The target is a PaaI family thioesterase from a Gammaproteobacteria bacterium.

Target sequence: MRDEQRRSLDGLRARAITIPMPQADRDKWAGGFNQLAAMQHFGATLDLADDKLVRVVLPKVEDHHRGGLGTSAVNGAVIAGMFDCALGVAGVMQFPRQRTGTVELSIKLLRPVVGDTLEFYAVAIKSSKAIAFAESELFSGGRLCALATGMVAIASDRDWAAVP

Starting minibinder sequence: GVRIDLSLEEDGDDQIFNVRLIRSKFDDDDPSAKIAIIAAMGIAIDSFQYASLKGKISEELVKKYAKEANSLLKS

Predicted starting complex, target first:
Amino acid sequence: MRDEQRRSLDGLRARAITIPMPQADRDKWAGGFNQLAAMQHFGATLDLADDKLVRVVLPKVEDHHRGGLGTSAVNGAVIAGMFDCALGVAGVMQFPRQRTGTVELSIKLLRPVVGDTLEFYAVAIKSSKAIAFAESELFSGGRLCALATGMVAIASDRDWAAVP
Amino acid sequence: GVRIDLSLEEDGDDQIFNVRLIRSKFDDDDPSAKIAIIAAMGIAIDSFQYASLKGKISEELVKKYAKEANSLLKS
Repeated sequence: MRDEQRRSLDGLRARAITIPMPQADRDKWAGGFNQLAAMQHFGATLDLADDKLVRVVLPKVEDHHRGGLGTSAVNGAVIAGMFDCALGVAGVMQFPRQRTGTVELSIKLLRPVVGDTLEFYAVAIKSSKAIAFAESELFSGGRLCALATGMVAIASDRDWAAVP
Repeated sequence: GVRIDLSLEEDGDDQIFNVRLIRSKFDDDDPSAKIAIIAAMGIAIDSFQYASLKGKISEELVKKYAKEANSLLKS
């Protein structure tokens, strides 16, 4: 791990609350998630070995991940979708056995994402009874490319997760 | 409704792009709304990446990109 990435992740981890699930259960959950056809087709892997840090990795960026507007940059829908995935997992880990959804997503793009690997790290920074607040960072080739924040809510008939 | 807000920050020779989802109220009715949101955010991100790789972005282009991204949310 490069020094810049390690330093940034130390900061992210310091703001994190703990995933309230033993490692064996987290590993099982990640294993099931990684067997989804969408994950296998996309080529991404979820790693929940750490008790705070959600890791979603695309170890080899392929042509079908790139190509917005005739550039070599990673497609913006890939970036937004994978942030939603990473933040969503960080949130759902705070509400075991509950169905959740992302209700807020903000992305700060620091530079074009042109590298050959993507690493998304996400943490929950605060959890209430029905909402988790999450942060995420995107590294490509050890370089920080984007930051994101999100709110993840239990999907129910409750006023913040339900129809207005 | 749902709206995407775009803004630009200058940091020396660098430009930093903010893509923010704005909700006027919470609607939790189907997965197609989420797909539209991700697609609209993706279009905004790609517009910034394209313009950034070609040079500096003007505020006029940011307004144009905001209009285009938000048009996907009105269907």

Every structure and binding outcome described here is computed rather than measured.

## Mutant 1: V19F

With V19F in place, predicted binding is much weaker than for the starting design, which remains the running best. V19, on the binder's second strand, makes a backbone hydrogen bond with target I107. Phenylalanine keeps that bond and adds packing against target I107 and L109, but binder S52 loses contact with target P112. The ring may be too bulky, nudging the binder's helix aside.

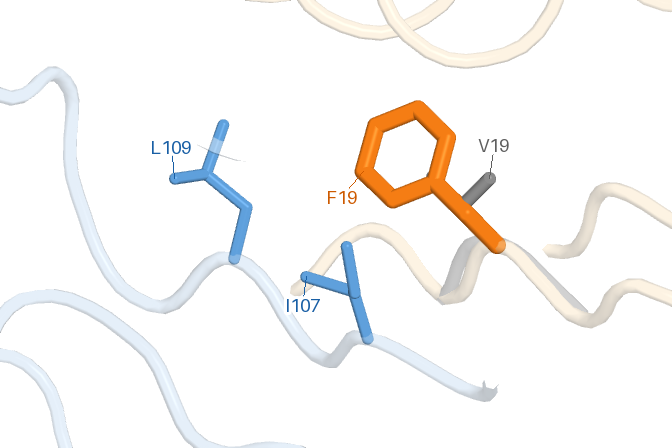
V19F beside target I107 and L109, with the old side chain gray, the new one orange and target residues blue. Throughout, dashed lines are the polar contacts of just the one model drawn; the text follows the consensus of the predictions, so the two can differ.

## Mutant 2: D46N and Y50E

The pair D46N and Y50E is predicted to be beneficial and becomes the running best. Both sit on the binder's helix. N46 keeps the hydrogen bond to the target's G76 backbone, and E50 still rests against target T71. Their contacts with target G68 and L69 disappear, while binder I45 gains one with target I107. A neutral amide may be easier to bury here than aspartate's charge, but neither change is tested alone.

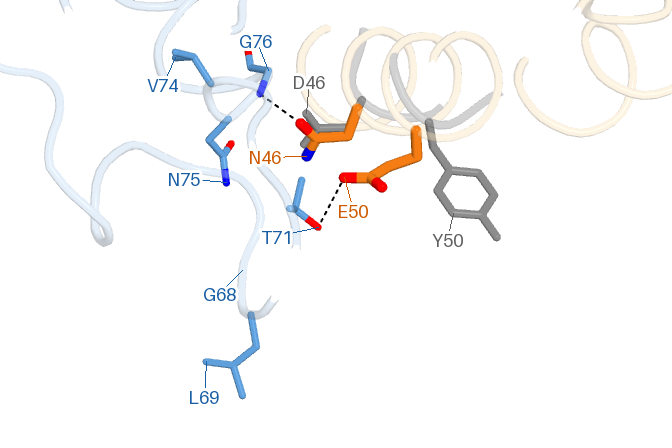
D46N and Y50E with target G68, L69, T71 and G76.

## Mutant 3: K34A

The K34A mutant is expected to bind less tightly than the running best. K34 reaches from the binder's helix to form a salt bridge with target D84. Alanine, short and uncharged, makes no lasting contact, so the missing charge pair probably explains the loss.

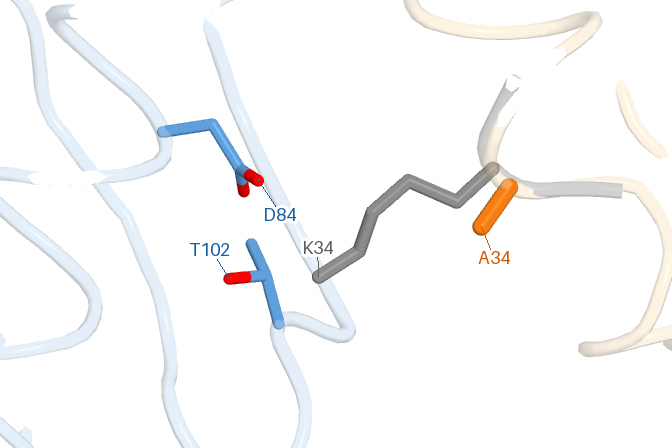
K34A with target D84 and T102.

## Mutant 4: E9D and Q15E

In the predictions, E9D with Q15E appears to compromise binding severely. E9, on the binder's first strand, forms a salt bridge with target K108 that the shorter aspartate loses. Binder position 15 only grazes target L109 and L110 either way. New salt bridges, from binder R20 and D29 to target E104 and R99 respectively, do not compensate. Lost reach is a plausible cause, though the added charge may contribute.

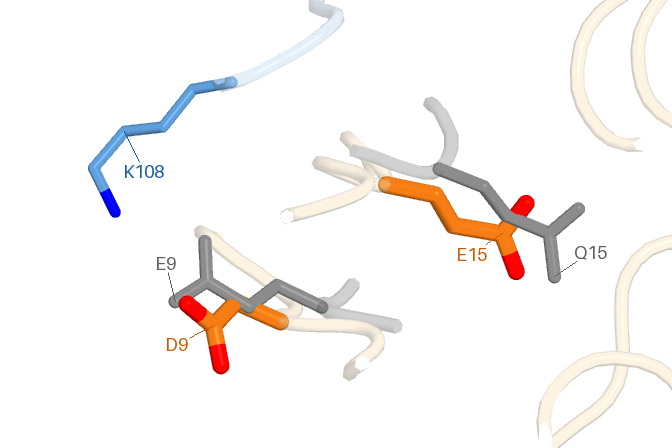
E9D and Q15E with target K108.

## Mutant 5: F26Y and N46L

With F26Y and N46L in place, modelled binding is weaker than for the running best. In the binder's loop, tyrosine keeps phenylalanine's contact with target V103 and adds target W160. On the helix, leucine cannot replace asparagine's hydrogen bond to target G76. That loss seems the likelier cause, although this mutant cannot separate the two changes.

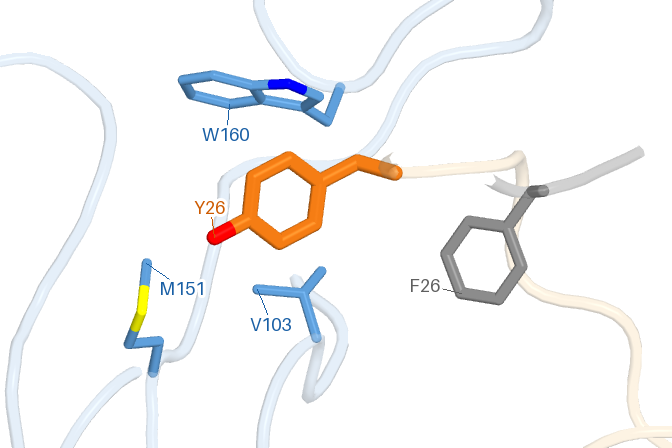
F26Y with target V103, M151 and W160, the old binder overlaid on the new pose.

## Mutant 6: G42F and Q49L

For G42F with Q49L, the computed verdict is strongly detrimental. In the running best, binder G42 lightly brushes target G76, A77 and A80, while binder Q49 hydrogen-bonds to the backbone of target V74 and V113. The mutant cannot be placed reliably, so its contacts are unknown. Crowding by the ring or loss of the amide could each disrupt this face of the helix.

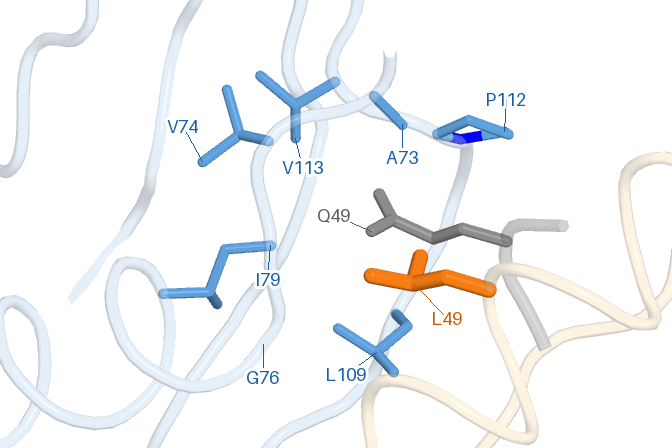
Q49L with target A73, V74, L109, P112 and V113.

## Mutant 7: I16W and I45Q

The mutant carrying I16W and I45Q is predicted to bind far less tightly than the running best. Binder I16, on the second strand, normally lies against target K108 and L110, and binder I45, on the helix, against target G76, I79 and I107. No trustworthy arrangement emerges for the mutant. Tryptophan may be too large, or glutamine too polar for its greasy surroundings.

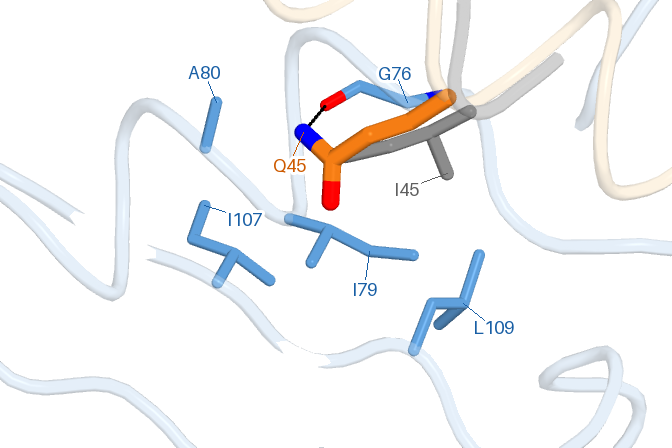
I45Q with target G76, I79, A80, I107 and L109.

## Mutant 8: G42L

G42L appears, by computation, to compromise binding badly. Where glycine hardly touches the target, leucine presses against target L69 and A77. However, binder K34 loses its salt bridge to target D84, and binder I38 loses contact with target A80 and G81. Glycine's lack of a side chain probably lets the helix sit close, whereas leucine props it away.

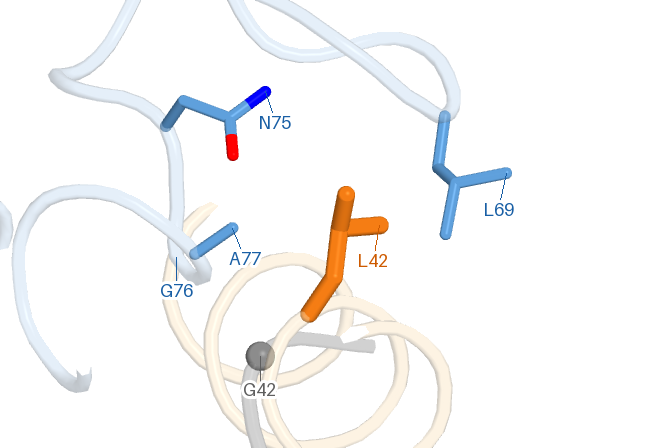
G42L with target L69, N75, G76 and A77.

## Mutant 9: F17W and Q49F

With F17W and Q49F in place, expected binding is much weaker than for the running best. On the binder's second strand, W17 keeps the backbone bond with target L109 and adds packing there. Binder F49 touches target A73, I79, L109, P112 and V113, but forfeits glutamine's hydrogen bonds to the target's V74 and V113 backbone. Nonpolar contact seems a poor substitute for those bonds, though tryptophan may share the blame.

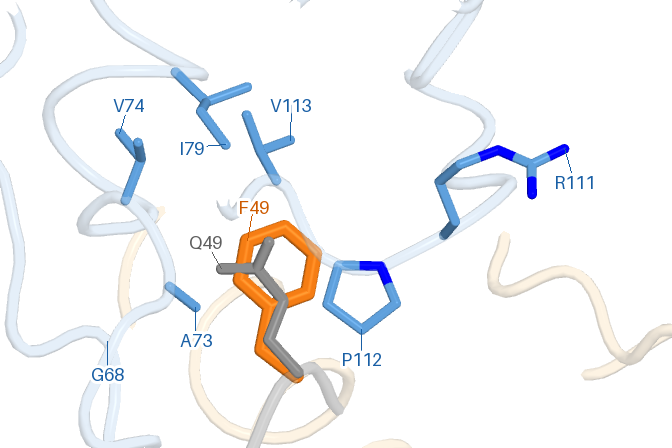
Q49F with target A73, V74, I79, P112 and V113.

## Mutant 10: N46L

On its own, N46L is predicted to be detrimental. The hydrogen bond to target G76 disappears, and leucine only skims target G67, L69, T71 and G76. This supports the reading of mutant 5: the position seems to need a polar group that can meet the target's backbone.

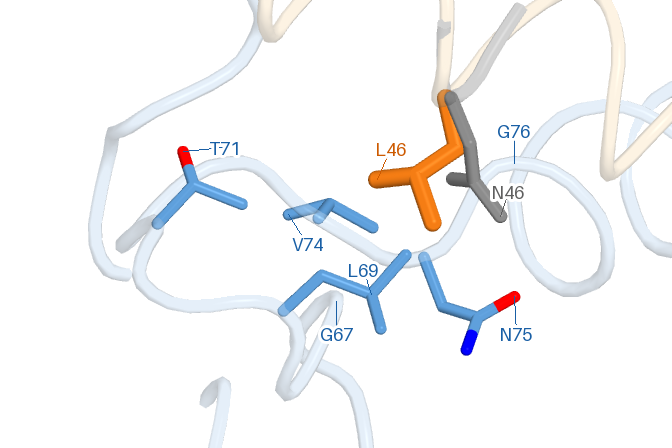
N46L with target G67, L69, T71 and G76.

## Mutant 11: I16K

The I16K complex is modelled as less tight than that of the running best. Like isoleucine, lysine lies against target K108 and L110, but binder N18 loses its hydrogen bond to target K108, and some helix packing against target I107 and L109 also goes. Placing a positive charge beside the target's lysine is plausibly unfavorable.

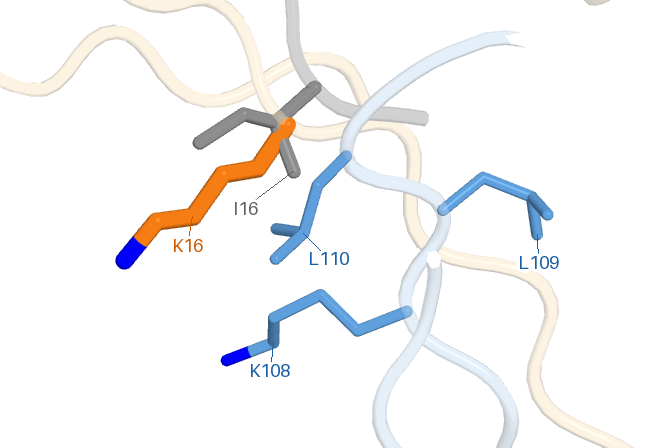
I16K with target K108, L109 and L110.

## Mutant 12: K25Y and N46R

Together, K25Y and N46R appear to reduce predicted binding sharply. Binder loop position 25 has no stable target contact before or after. Binder R46 merely grazes target G76, losing asparagine's hydrogen bond. Arginine can donate hydrogen bonds, but its length or charge may not suit this site. An effect of K25Y cannot be excluded.

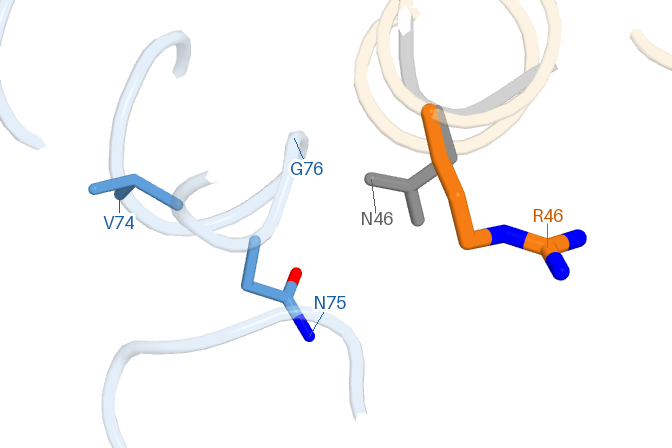
N46R with target V74, N75 and G76.

## Mutant 13: E9P and E50Y

With E9P and E50Y in place, computed binding is far weaker than for the running best. Binder E9 normally pairs with target K108 and binder E50 touches target T71, but the mutant's placement is too uncertain to read new contacts. Proline cannot form the salt bridge and tends to disrupt strands. It is the stronger suspect, since E50Y restores a starting residue, but the changes are not separated.

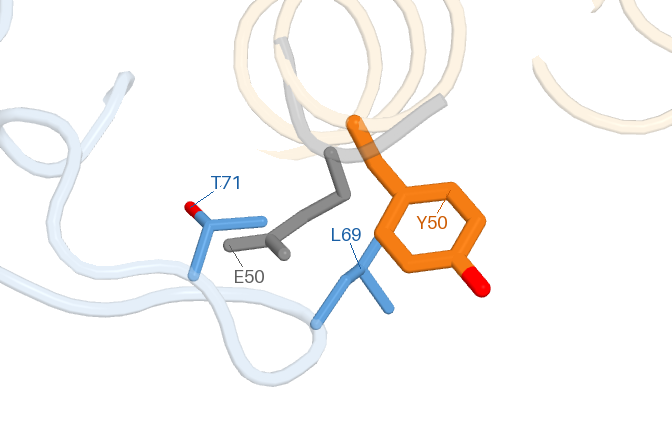
E50Y with target L69 and T71.

## Mutant 14: P31D

The predicted effect of P31D is inconsequential, and the change is not kept. Neither proline nor aspartate, early in the binder's helix, holds a contact with the target. A new contact between binder D28 and target A155 brings no evident benefit.

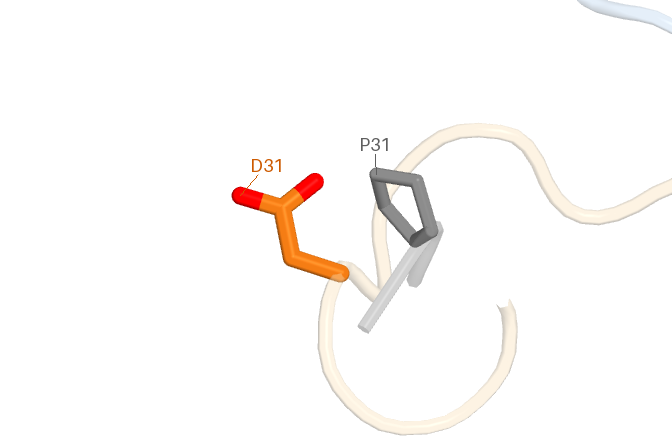
P31D, with the old binder overlaid on the new pose and no target residue near enough to draw.

## Mutant 15: F48Y

The F48Y mutant is predicted to bind more tightly than the running best and replaces it, carrying D46N and Y50E along. On the binder's helix, phenylalanine rests against target L109. Tyrosine keeps that contact, adds packing against target R111 and hydrogen-bonds to its backbone. The gain probably comes from the hydroxyl finding a partner while the ring continues to pack.

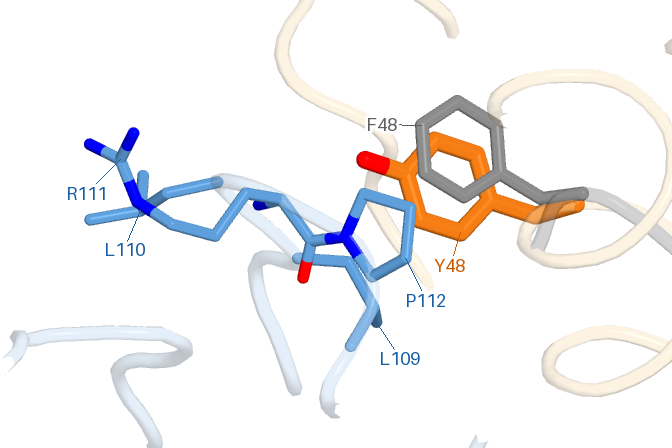
F48Y with target L109, L110, R111 and P112.

## Mutant 16: L21Y and K25V

As modelled, L21Y with K25V appears to compromise binding. On the binder's second strand, Y21 keeps the backbone bond with target L105 and adds packing against target E104 and L105. In the current running best, binder K25 forms a salt bridge with target D159, which valine loses. Either that loss or tyrosine's bulk could be responsible.

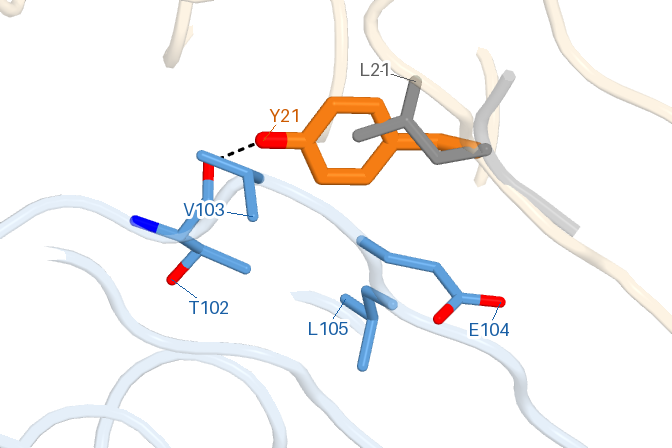
L21Y with target T102, V103, E104 and L105.

## Mutant 17: I22L

With I22L in place, predicted binding is about the same, and the running best stands. Neither side chain makes a persistent target contact from this spot on the binder's second strand, which likely explains why the swap matters so little.

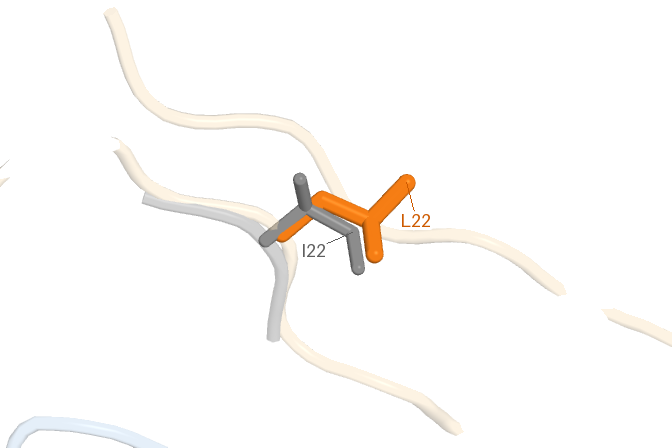
I22L, with no target residue near enough to draw.

## What the target wants

The overall best design carries D46N, Y50E and F48Y. It is predicted to bind far better than the start, with a confidently modelled interface.

Final sequence: GVRIDLSLEEDGDDQIFNVRLIRSKFDDDDPSAKIAIIAAMGIAINSYQEASLKGKISEELVKKYAKEANSLLKS

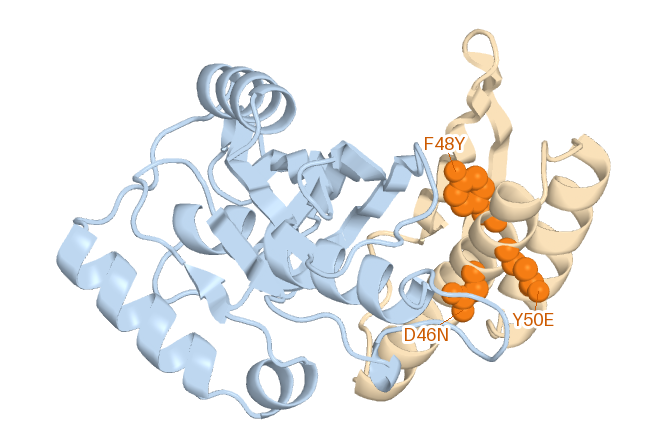
The final complex, with the target pale blue, the binder pale orange and the side chains changed by D46N, F48Y and Y50E as orange spheres.

The predictions favor a binder that pairs a strand with the target's strand and lays a helix alongside. Binder F17, V19 and L21 make backbone bonds with target L109, I107 and L105, respectively. Binder I16 adds nonpolar packing from the strand, as do I38, M41 and I45 from the helix, while G42 seems to allow a close approach.

Around this core, the favored side chains hydrogen-bond to the target's backbone: binder N46 to target G76, binder Y48 to target R111, and binder Q49 to target V74 and V113. Long charged side chains complete the interface, with binder E9, K25 and K34 meeting target K108, D159 and D84, respectively. Of these salt bridges, only that of K34 is tested by a single change.

The predictions disfavor bulk at binder positions 19 and 42, lysine at 16, alanine at 34 and leucine at 46. Paired changes also suggest, less firmly, leaving binder E9, I45 and Q49 alone. Extra packing is not enough by itself: several mutants add it, lose a hydrogen bond or salt bridge, and are predicted to bind more weakly.